# Antibody substitutions against a Leptospira VapC toxin

The target, a VapC family toxin from a type II toxin-antitoxin system of Leptospira interrogans: MIKSIALDTSAYSSFARGNSQIAGLVQQASYICIPFVVLGELRAGFLGGNQMQSNERNLMKFLNDQRVIILHSDDQTSHHYARIYIYLRKRGITIPQNDLWIAALIAQYNIKLCTTDKHFENIEFLNIEKIDND

The starting antibody Fv: VH: EVKLVESGGGLVKPGGSLKLSCAASGFTFSSYSMSWVRQSPEKRLEWVAEVARGTNNKYYPDTVTGRFTISRDNAKNILYLEMSSLRSEDTAMYYCTRDEPKIPPNPIFDYWGQGTLVTVSA VL: DILLTQSPASLSASVGETVTITCRASENINYMLAWYQQKQGKSPQLLVYNADKLHEGVPSRFSGSGSDTQFSLKINTLQPEDFGTYYCQHSDDDTVTFGGGTKLEIK

Co-folded model of the target and the binder:
Amino acid sequence: MIKSIALDTSAYSSFARGNSQIAGLVQQASYICIPFVVLGELRAGFLGGNQMQSNERNLMKFLNDQRVIILHSDDQTSHHYARIYIYLRKRGITIPQNDLWIAALIAQYNIKLCTTDKHFENIEFLNIEKIDND
Amino acid sequence: EVKLVESGGGLVKPGGSLKLSCAASGFTFSSYSMSWVRQSPEKRLEWVAEVARGTNNKYYPDTVTGRFTISRDNAKNILYLEMSSLRSEDTAMYYCTRDEPKIPPNPIFDYWGQGTLVTVSA
Amino acid sequence: DILLTQSPASLSASVGETVTITCRASENINYMLAWYQQKQGKSPQLLVYNADKLHEGVPSRFSGSGSDTQFSLKINTLQPEDFGTYYCQHSDDDTVTFGGGTKLEIK
């Protein structure tokens, strides 16, 4: 059966710094999914730092791997977003808006999300692979 | 223009072995995950093997795990299924299929060959 | 394990009629459902993916709908070439499951 993982901004950044847990998962996975909003967050971070050209080259190399798929939103994504928004509001929980879009895409496609961010643990129906910080 | 042609089916006794082949053309073979799907005499469909693009990771249902081996030769554009310890319930038409996951990469089978018949009987 | 139950098992209809075939999943599968058509003596062909997206080249008289556990395939204004067997299919990282089929026969 196909084994798919998704990386949020925190997981990609850990992978780029050589985190062995994420490197093992990326090595093993048949498909690696990157939510579109993660690309925006990564590139904003590149522009704010002093390693922009190197970081962009590394990202383009990663995206060029035939196993890597960028997840784009569609009409169905908005339904998942709304469900998660109400779910969190009823529990008094606030998360960053881009994390909410990531959660919507993960829920829509039922993909395992690799992340170092504990915020996603509050959304019990998500499939989360917690990554330890180095 | 996508073309998948299976071969290697036939009659075999229980406990026997067969190797199926699927010749692929009309697309960049190495860029696609590929699968085998079988159809029983009762017309029930069952997926039995997948080999992933890139990594060549292999996946099987419990019904065939340990008995079937999928493999591919990207240089020759051939998909294989090696079957061993065959049982009467393995009797089926075996189809070569192309996985083209849309998004996300959940397998759907967008092209199918015409099939090769495997009959397992004493 | 996820089970897909198709209904009816068979149905008869005339050219020009509109028919609906259903597929029920034993668990919530979101929108991850496909439909296939198999004509007599032929291999299956993909019609619909992600519940309601038509595969390239499929006539617009076919439409898929549904989510979660209840899905339908609707065929408007049946043509002679539409008779055959229809299968629903779900997949995730672990499993691939097909429904038992719905045979559509000419009345």

The site includes target strand residues Ser4, Tyr31 and Ile69, loop residues Lys3, Ser30 and Gln66, and helix residues Gln76, His80 and Tyr109. Numbering is sequential along each chain. All structures and binding outcomes here are computed predictions, not measurements. Each variant is compared with the parent sequence, the best design so far.

## Variant 1

Does combining heavy-chain Ser30→Ile and Arg53→Tyr improve binding?

Prediction: No, it is a large regression. In the parent, heavy-chain Arg53 rests against target Tyr31 and hydrogen-bonds to the backbone of target Gln66, which heavy-chain Ser30 grazes. The variant cannot be placed reliably, so its contacts offer no explanation.

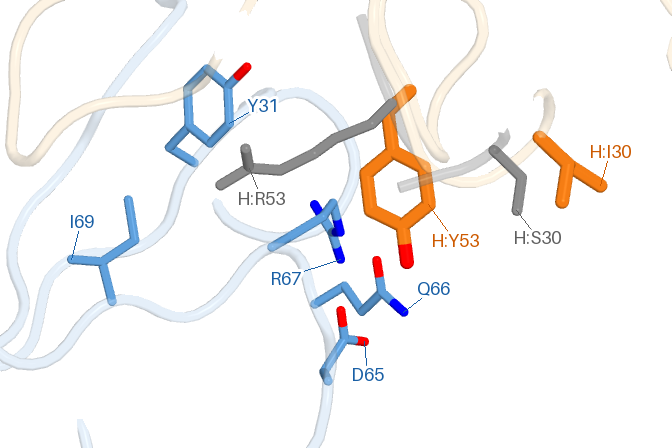
Heavy-chain Arg53→Tyr and Ser30→Ile near target Tyr31 and Gln66, with old side chains gray, new ones orange and target residues blue. Here and below, any dashes link polar atoms that lie close in one sampled model; some don't hold up in repeat predictions, and the text doesn't count them.

## Variant 2

Would heavy-chain Ala52→Pro with Asn106→Asp be a gain or a loss?

Prediction: A gain, and both are carried forward. Where alanine only brushes target Ser30, proline packs against target Ser30 and Tyr31, plausibly because its ring fills more space. Heavy-chain residue 106 gives up a faint contact with target Tyr109. Nearby, heavy-chain Thr55 shifts from target Arg67 to Ser30, and heavy-chain Arg53 leaves target Tyr31.

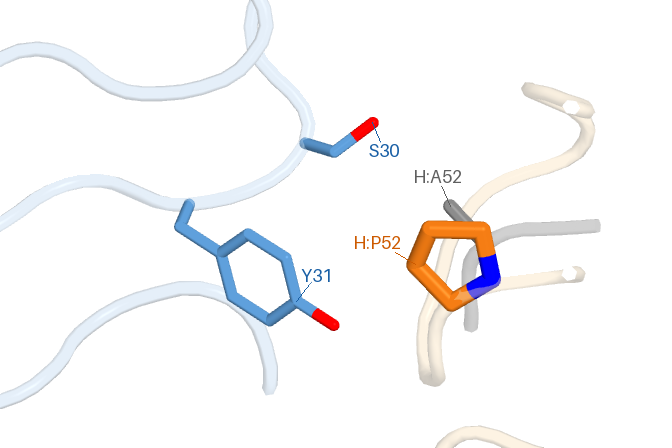
Heavy-chain Ala52→Pro beside target Ser30 and Tyr31.

## Variant 3

Do heavy-chain Pro104→Met and light-chain Asn30→Leu damage the interface?

Prediction: Yes, binding likely suffers. Methionine trades proline's packing against target Tyr31, Cys33 and Ile69 for Tyr109. Leucine meets target Asn110, losing asparagine's contact with target His80 and its hydrogen bonds to the target's Ala107 and Gln108 backbone. Either loss could matter.

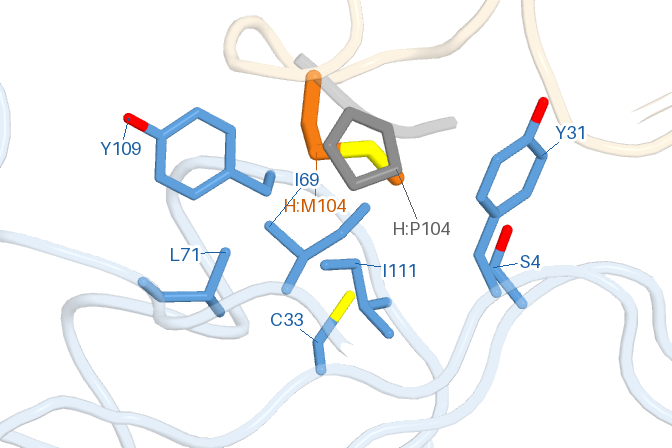
Heavy-chain Pro104→Met among target Tyr31, Cys33, Ile69 and Tyr109.

## Variant 4

Is heavy-chain Tyr59→Thr likely to strengthen binding?

Prediction: No, it probably weakens it greatly. Tyrosine lies against target Met1, Lys3 and Ser30 and hydrogen-bonds to that serine. With threonine, no dependable binding arrangement emerges. It retains a hydroxyl but presumably lacks the ring's reach and surface.

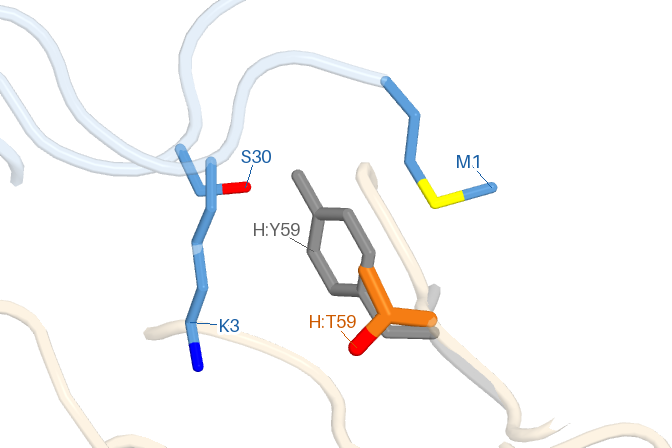
Heavy-chain Tyr59→Thr near target Met1, Lys3 and Ser30.

## Variant 5

What happens to binding with heavy-chain Pro107→Trp and light-chain Met32→Leu?

Prediction: It improves, and both join the parent sequence. Proline has no lasting target contact, whereas the bulky tryptophan reaches target Tyr31. Leucine preserves methionine's hydrophobic contact with target Tyr109. Heavy-chain Pro105 also gains packing against target Tyr109 and Ile111, and the heavy-chain Ser30 backbone bonds to target Gln66. Neither substitution can be credited alone.

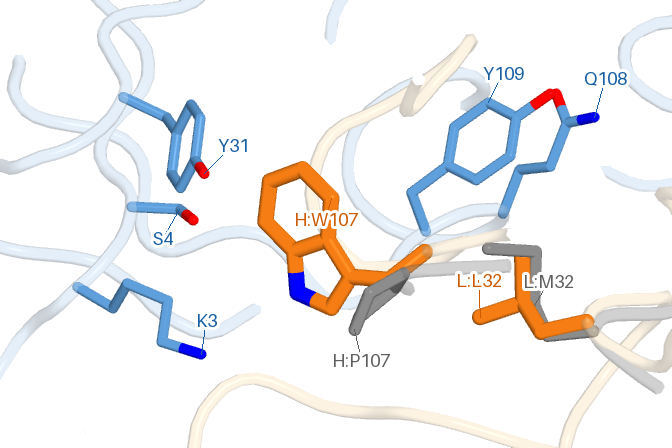
Light-chain Met32→Leu and heavy-chain Pro107→Trp near target Tyr31 and Tyr109.

## Variant 6

Claim: the variant with heavy-chain Glu50→Arg and light-chain Tyr31→Asp binds about as well as the parent sequence. True or false?

Prediction: False; it binds far worse and has no trustworthy placement. The parent's glutamate forms a salt bridge with target Lys3 and a hydrogen bond with target Tyr31, while the light-chain tyrosine leans on target Gln76. Arginine may repel the lysine, and losing the ring may add to the cost.

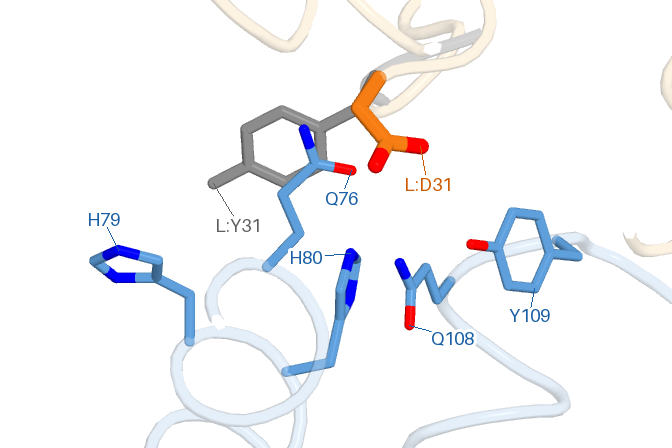
Light-chain Tyr31→Asp, laid onto the earlier design's pose, near target Gln76 and His80.

## Variant 7

Does heavy-chain Ser33→Thr represent an improvement?

Prediction: No; binding is neither better nor worse, and serine stays. Both hydroxyl-bearing residues hydrogen-bond to target Tyr31, and the extra methyl group appears tolerated.

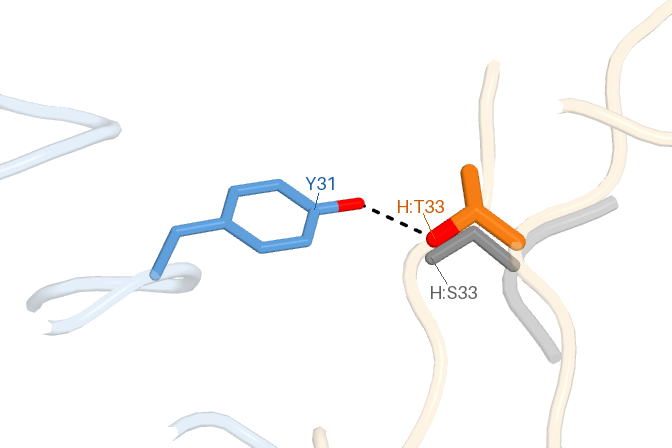
Heavy-chain Ser33→Thr beside target Tyr31.

## Variant 8

Would heavy-chain Tyr59→Leu with Pro101→Asn be a gain or a loss?

Prediction: A large loss, with no reliable complex. The proline makes no steady target contact, so suspicion falls on losing tyrosine's hold on target Lys3 and Ser30. Leucine offers neither a flat ring nor a hydroxyl, although the asparagine may also contribute.

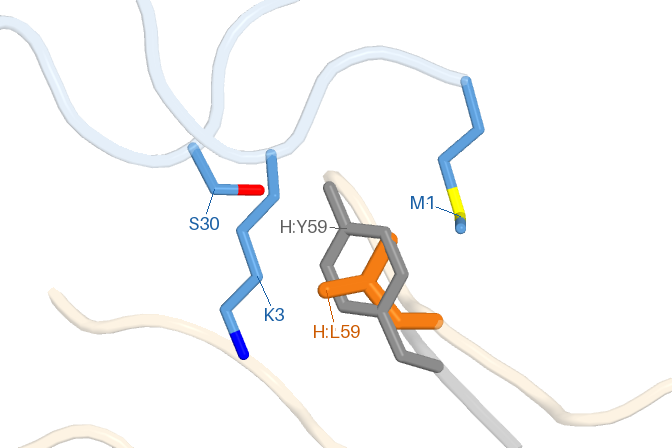
Heavy-chain Tyr59→Leu near target Met1, Lys3 and Ser30.

## Variant 9

Do heavy-chain Tyr59→Val and light-chain Asp93→Tyr damage the interface?

Prediction: Yes, binding likely suffers severely, and the variant's position is uncertain. In the parent, the aspartate packs against and hydrogen-bonds to target Lys3 and Ser4, while the tyrosine covers target Lys3 and Ser30. Replacing both probably undermines the grip on the target's N-terminus.

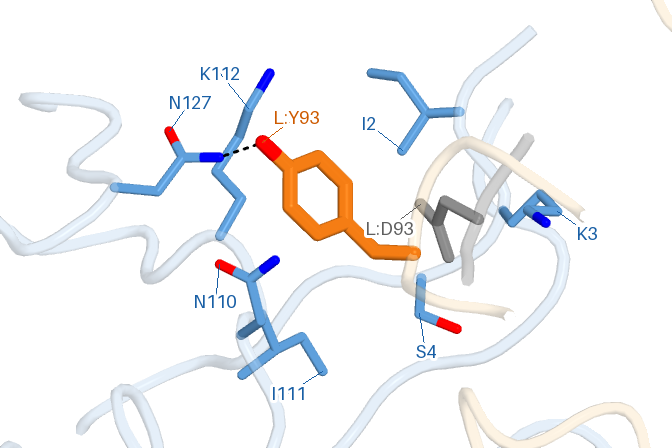
Light-chain Asp93→Tyr near target Lys3 and Ser4.

## Variant 10

Are heavy-chain Ser31→Glu and Ile103→Phe likely to strengthen binding?

Prediction: No, they probably weaken it sharply. Serine and glutamate both merely graze target Gln66. Isoleucine skims target Tyr109, whereas phenylalanine packs against target Ile69, Leu71 and Tyr109. However, heavy-chain Pro104 and Pro105 lose target Ile69 and Ile111 respectively, and heavy-chain Ser30 loses its backbone bond. The larger ring may displace its neighbors, though its effect is not isolated.

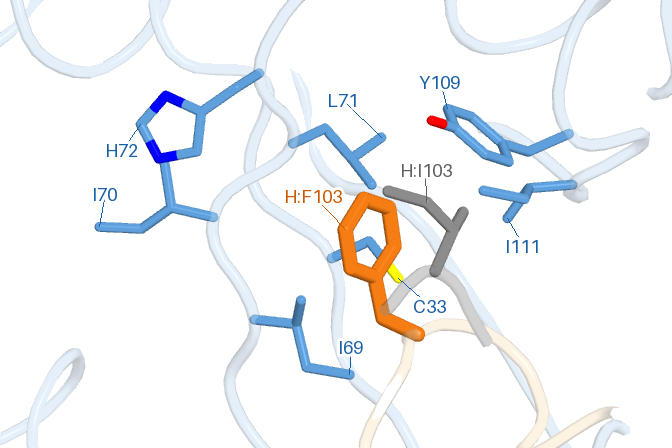
Heavy-chain Ile103→Phe near target Ile69, Leu71 and Tyr109.

## Variant 11

What happens to binding with heavy-chain Glu100→Asp?

Prediction: It improves, and aspartate is carried forward. Neither residue steadily touches the target, so contacts do not explain the gain. The shorter acidic side chain might suit the antibody loop's shape.

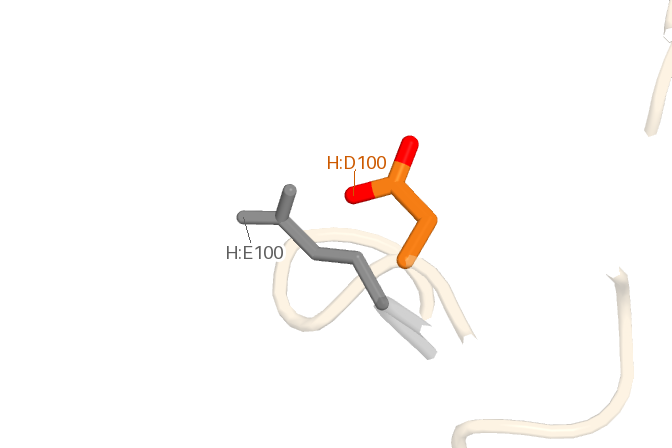
Heavy-chain Glu100→Asp, with no target residue close enough to draw.

## Variant 12

Claim: heavy-chain Pro101→Val with light-chain Asp92→Asn leaves binding about equal to the parent's. True or false?

Prediction: False; the variant binds worse. Valine adds a contact with target Tyr31, while light-chain residue 92 has no stable contact in either form. Elsewhere, light-chain Asn30 leaves target His80, and light-chain Asn50 and Asp52 lose hydrogen bonds to target Gln76. These losses may outweigh the new heavy-chain packing.

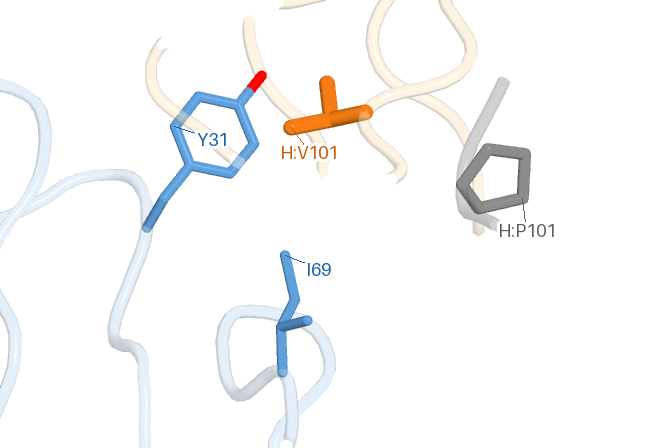
Heavy-chain Pro101→Val near target Tyr31 and Ile69, with the old binder laid onto the new pose.

## Variant 13

Does light-chain Asp52→Ser improve binding?

Prediction: No; binding is roughly unchanged, and aspartate stays. Its hydrogen bond to target Gln76 dwindles to a glancing contact with serine, suggesting that this bond is dispensable.

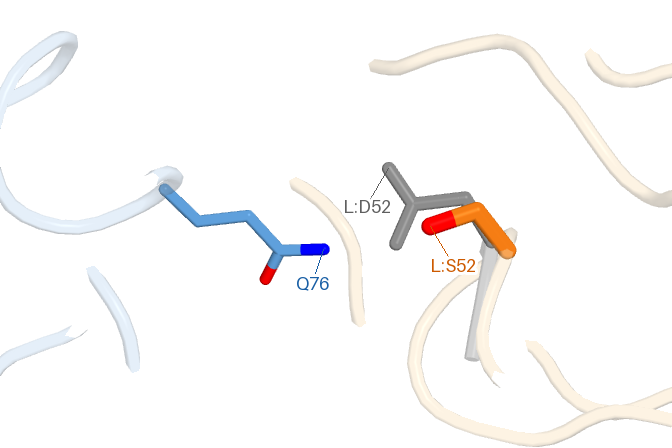
Light-chain Asp52→Ser beside target Gln76.

## Variant 14

Would heavy-chain Ser33→Asn with light-chain Asn50→Gly be a gain or a loss?

Prediction: A large loss. Both positions keep their hydrogen bonds, to target Tyr31 and Gln76 respectively. Yet target Tyr31 loses its bond to heavy-chain Glu50 and its packing with heavy-chain Pro52. The larger asparagine may disturb that cluster, or glycine may loosen the light-chain loop.

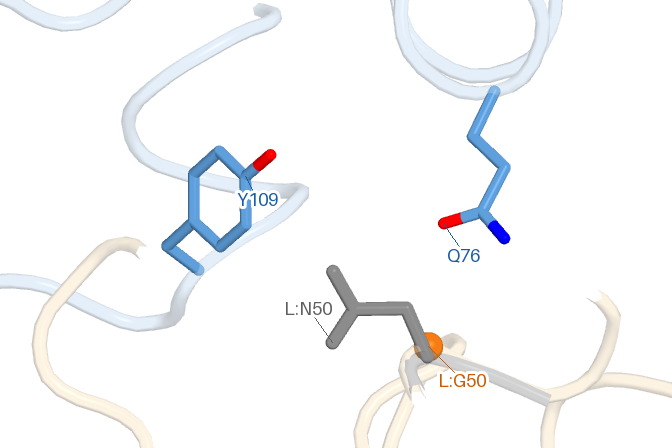
Light-chain Asn50→Gly near target Gln76 and Tyr109.

## Variant 15

Do heavy-chain Trp107→Pro and light-chain Leu32→Asn damage the interface?

Prediction: Yes, binding likely suffers greatly. In this parent, tryptophan only brushes target Ser4, and proline similarly skims target Lys3. Polar asparagine abandons leucine's packing against target Tyr109. That suggests a need for a hydrophobic partner there, but the two effects cannot be separated.

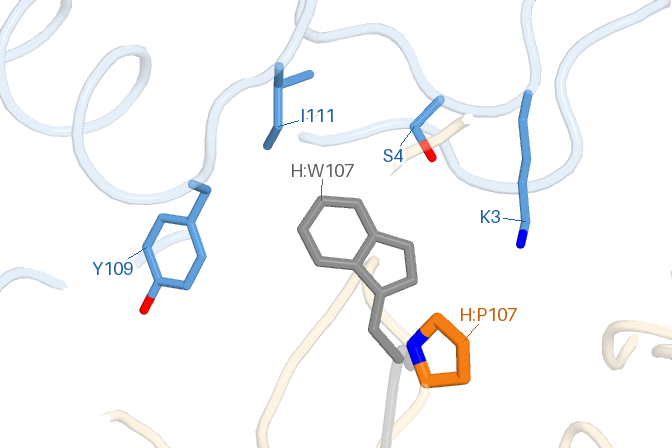
Heavy-chain Trp107→Pro near target Lys3, Ser4 and Tyr109.

## Variant 16

Are heavy-chain Ser33→Thr and Pro52→Ala likely to strengthen binding?

Prediction: No, they probably weaken it greatly. Threonine keeps the hydrogen bond to target Tyr31, but alanine scarcely reaches target Ser30 and Tyr31, where proline packs. Since threonine alone is neutral in an earlier parent, losing proline is the likelier cause.

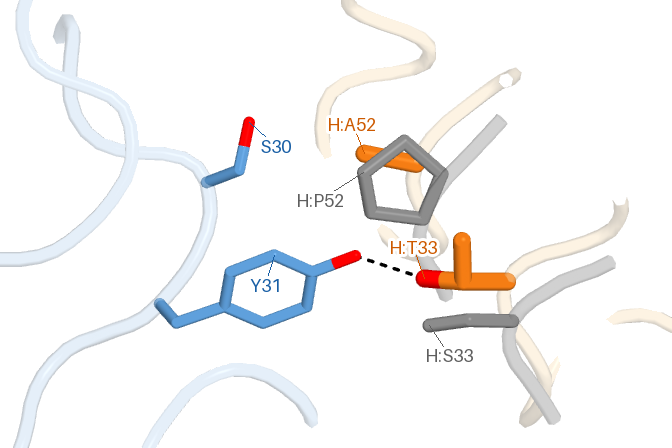
Heavy-chain Pro52→Ala and Ser33→Thr beside target Ser30 and Tyr31.

## Variant 17

What happens to binding with heavy-chain Thr55→Met and light-chain Asp93→Asn?

Prediction: It gets much weaker. Methionine loses threonine's contact with target Ser30. Asparagine keeps the bonds to the target's Lys3 and Ser4 backbone, but loses packing against that lysine and the bond to that serine's side chain. Removing a negative charge beside lysine may also hurt.

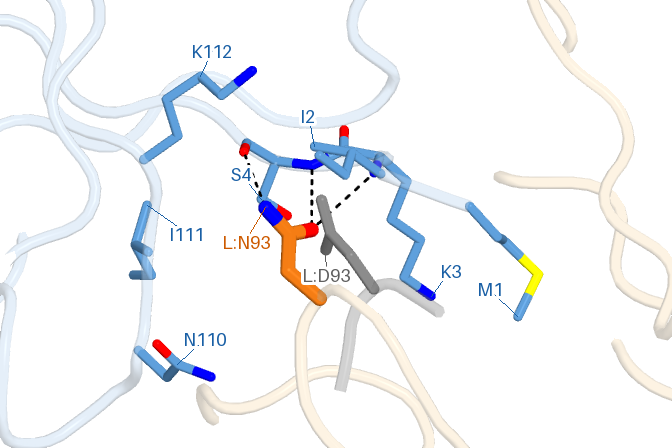
Light-chain Asp93→Asn near target Lys3 and Ser4.

## What this target wants from a binder

The best design overall is variant 11: VH: EVKLVESGGGLVKPGGSLKLSCAASGFTFSSYSMSWVRQSPEKRLEWVAEVPRGTNNKYYPDTVTGRFTISRDNAKNILYLEMSSLRSEDTAMYYCTRDDPKIPPDWIFDYWGQGTLVTVSA VL: DILLTQSPASLSASVGETVTITCRASENINYLLAWYQQKQGKSPQLLVYNADKLHEGVPSRFSGSGSDTQFSLKINTLQPEDFGTYYCQHSDDDTVTFGGGTKLEIK

It carries heavy-chain Ala52→Pro, Glu100→Asp, Asn106→Asp and Pro107→Trp, plus light-chain Met32→Leu, and is predicted to bind far better than the starting antibody.

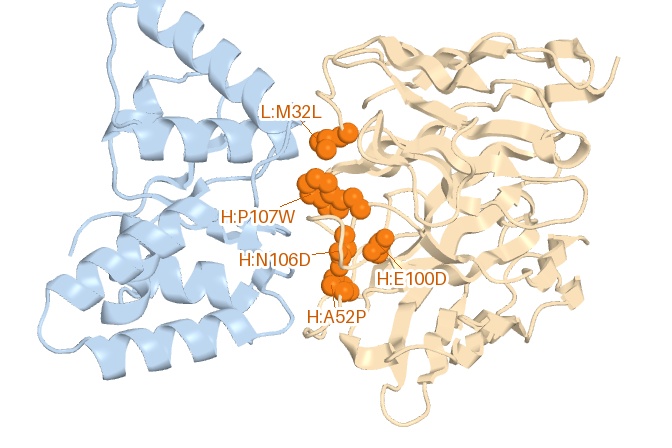
The final complex, with the target pale blue, the binder pale orange and substituted side chains as orange spheres.

Around target Lys3, Ser4, Ser30 and Tyr31, the predictions favor close packing backed by hydrogen bonds: aromatic heavy-chain Tyr59, compact heavy-chain Pro52 and a small hydroxyl side chain at heavy-chain position 33. Acidic heavy-chain Glu50 and light-chain Asp93 appear to suit the lysine. Toward target Ile69, Tyr109 and Ile111, the favored design uses nonpolar heavy-chain Pro104 and Pro105 and light-chain Leu32, with polar light-chain Asn30 bonding to the target backbone.

The predictions disfavor shrinking heavy-chain Tyr59. Less certainly, because the evidence comes from paired substitutions, they also disfavor removing the acids near target Lys3, making light-chain position 32 polar, and adding bulk at the expense of neighboring contacts.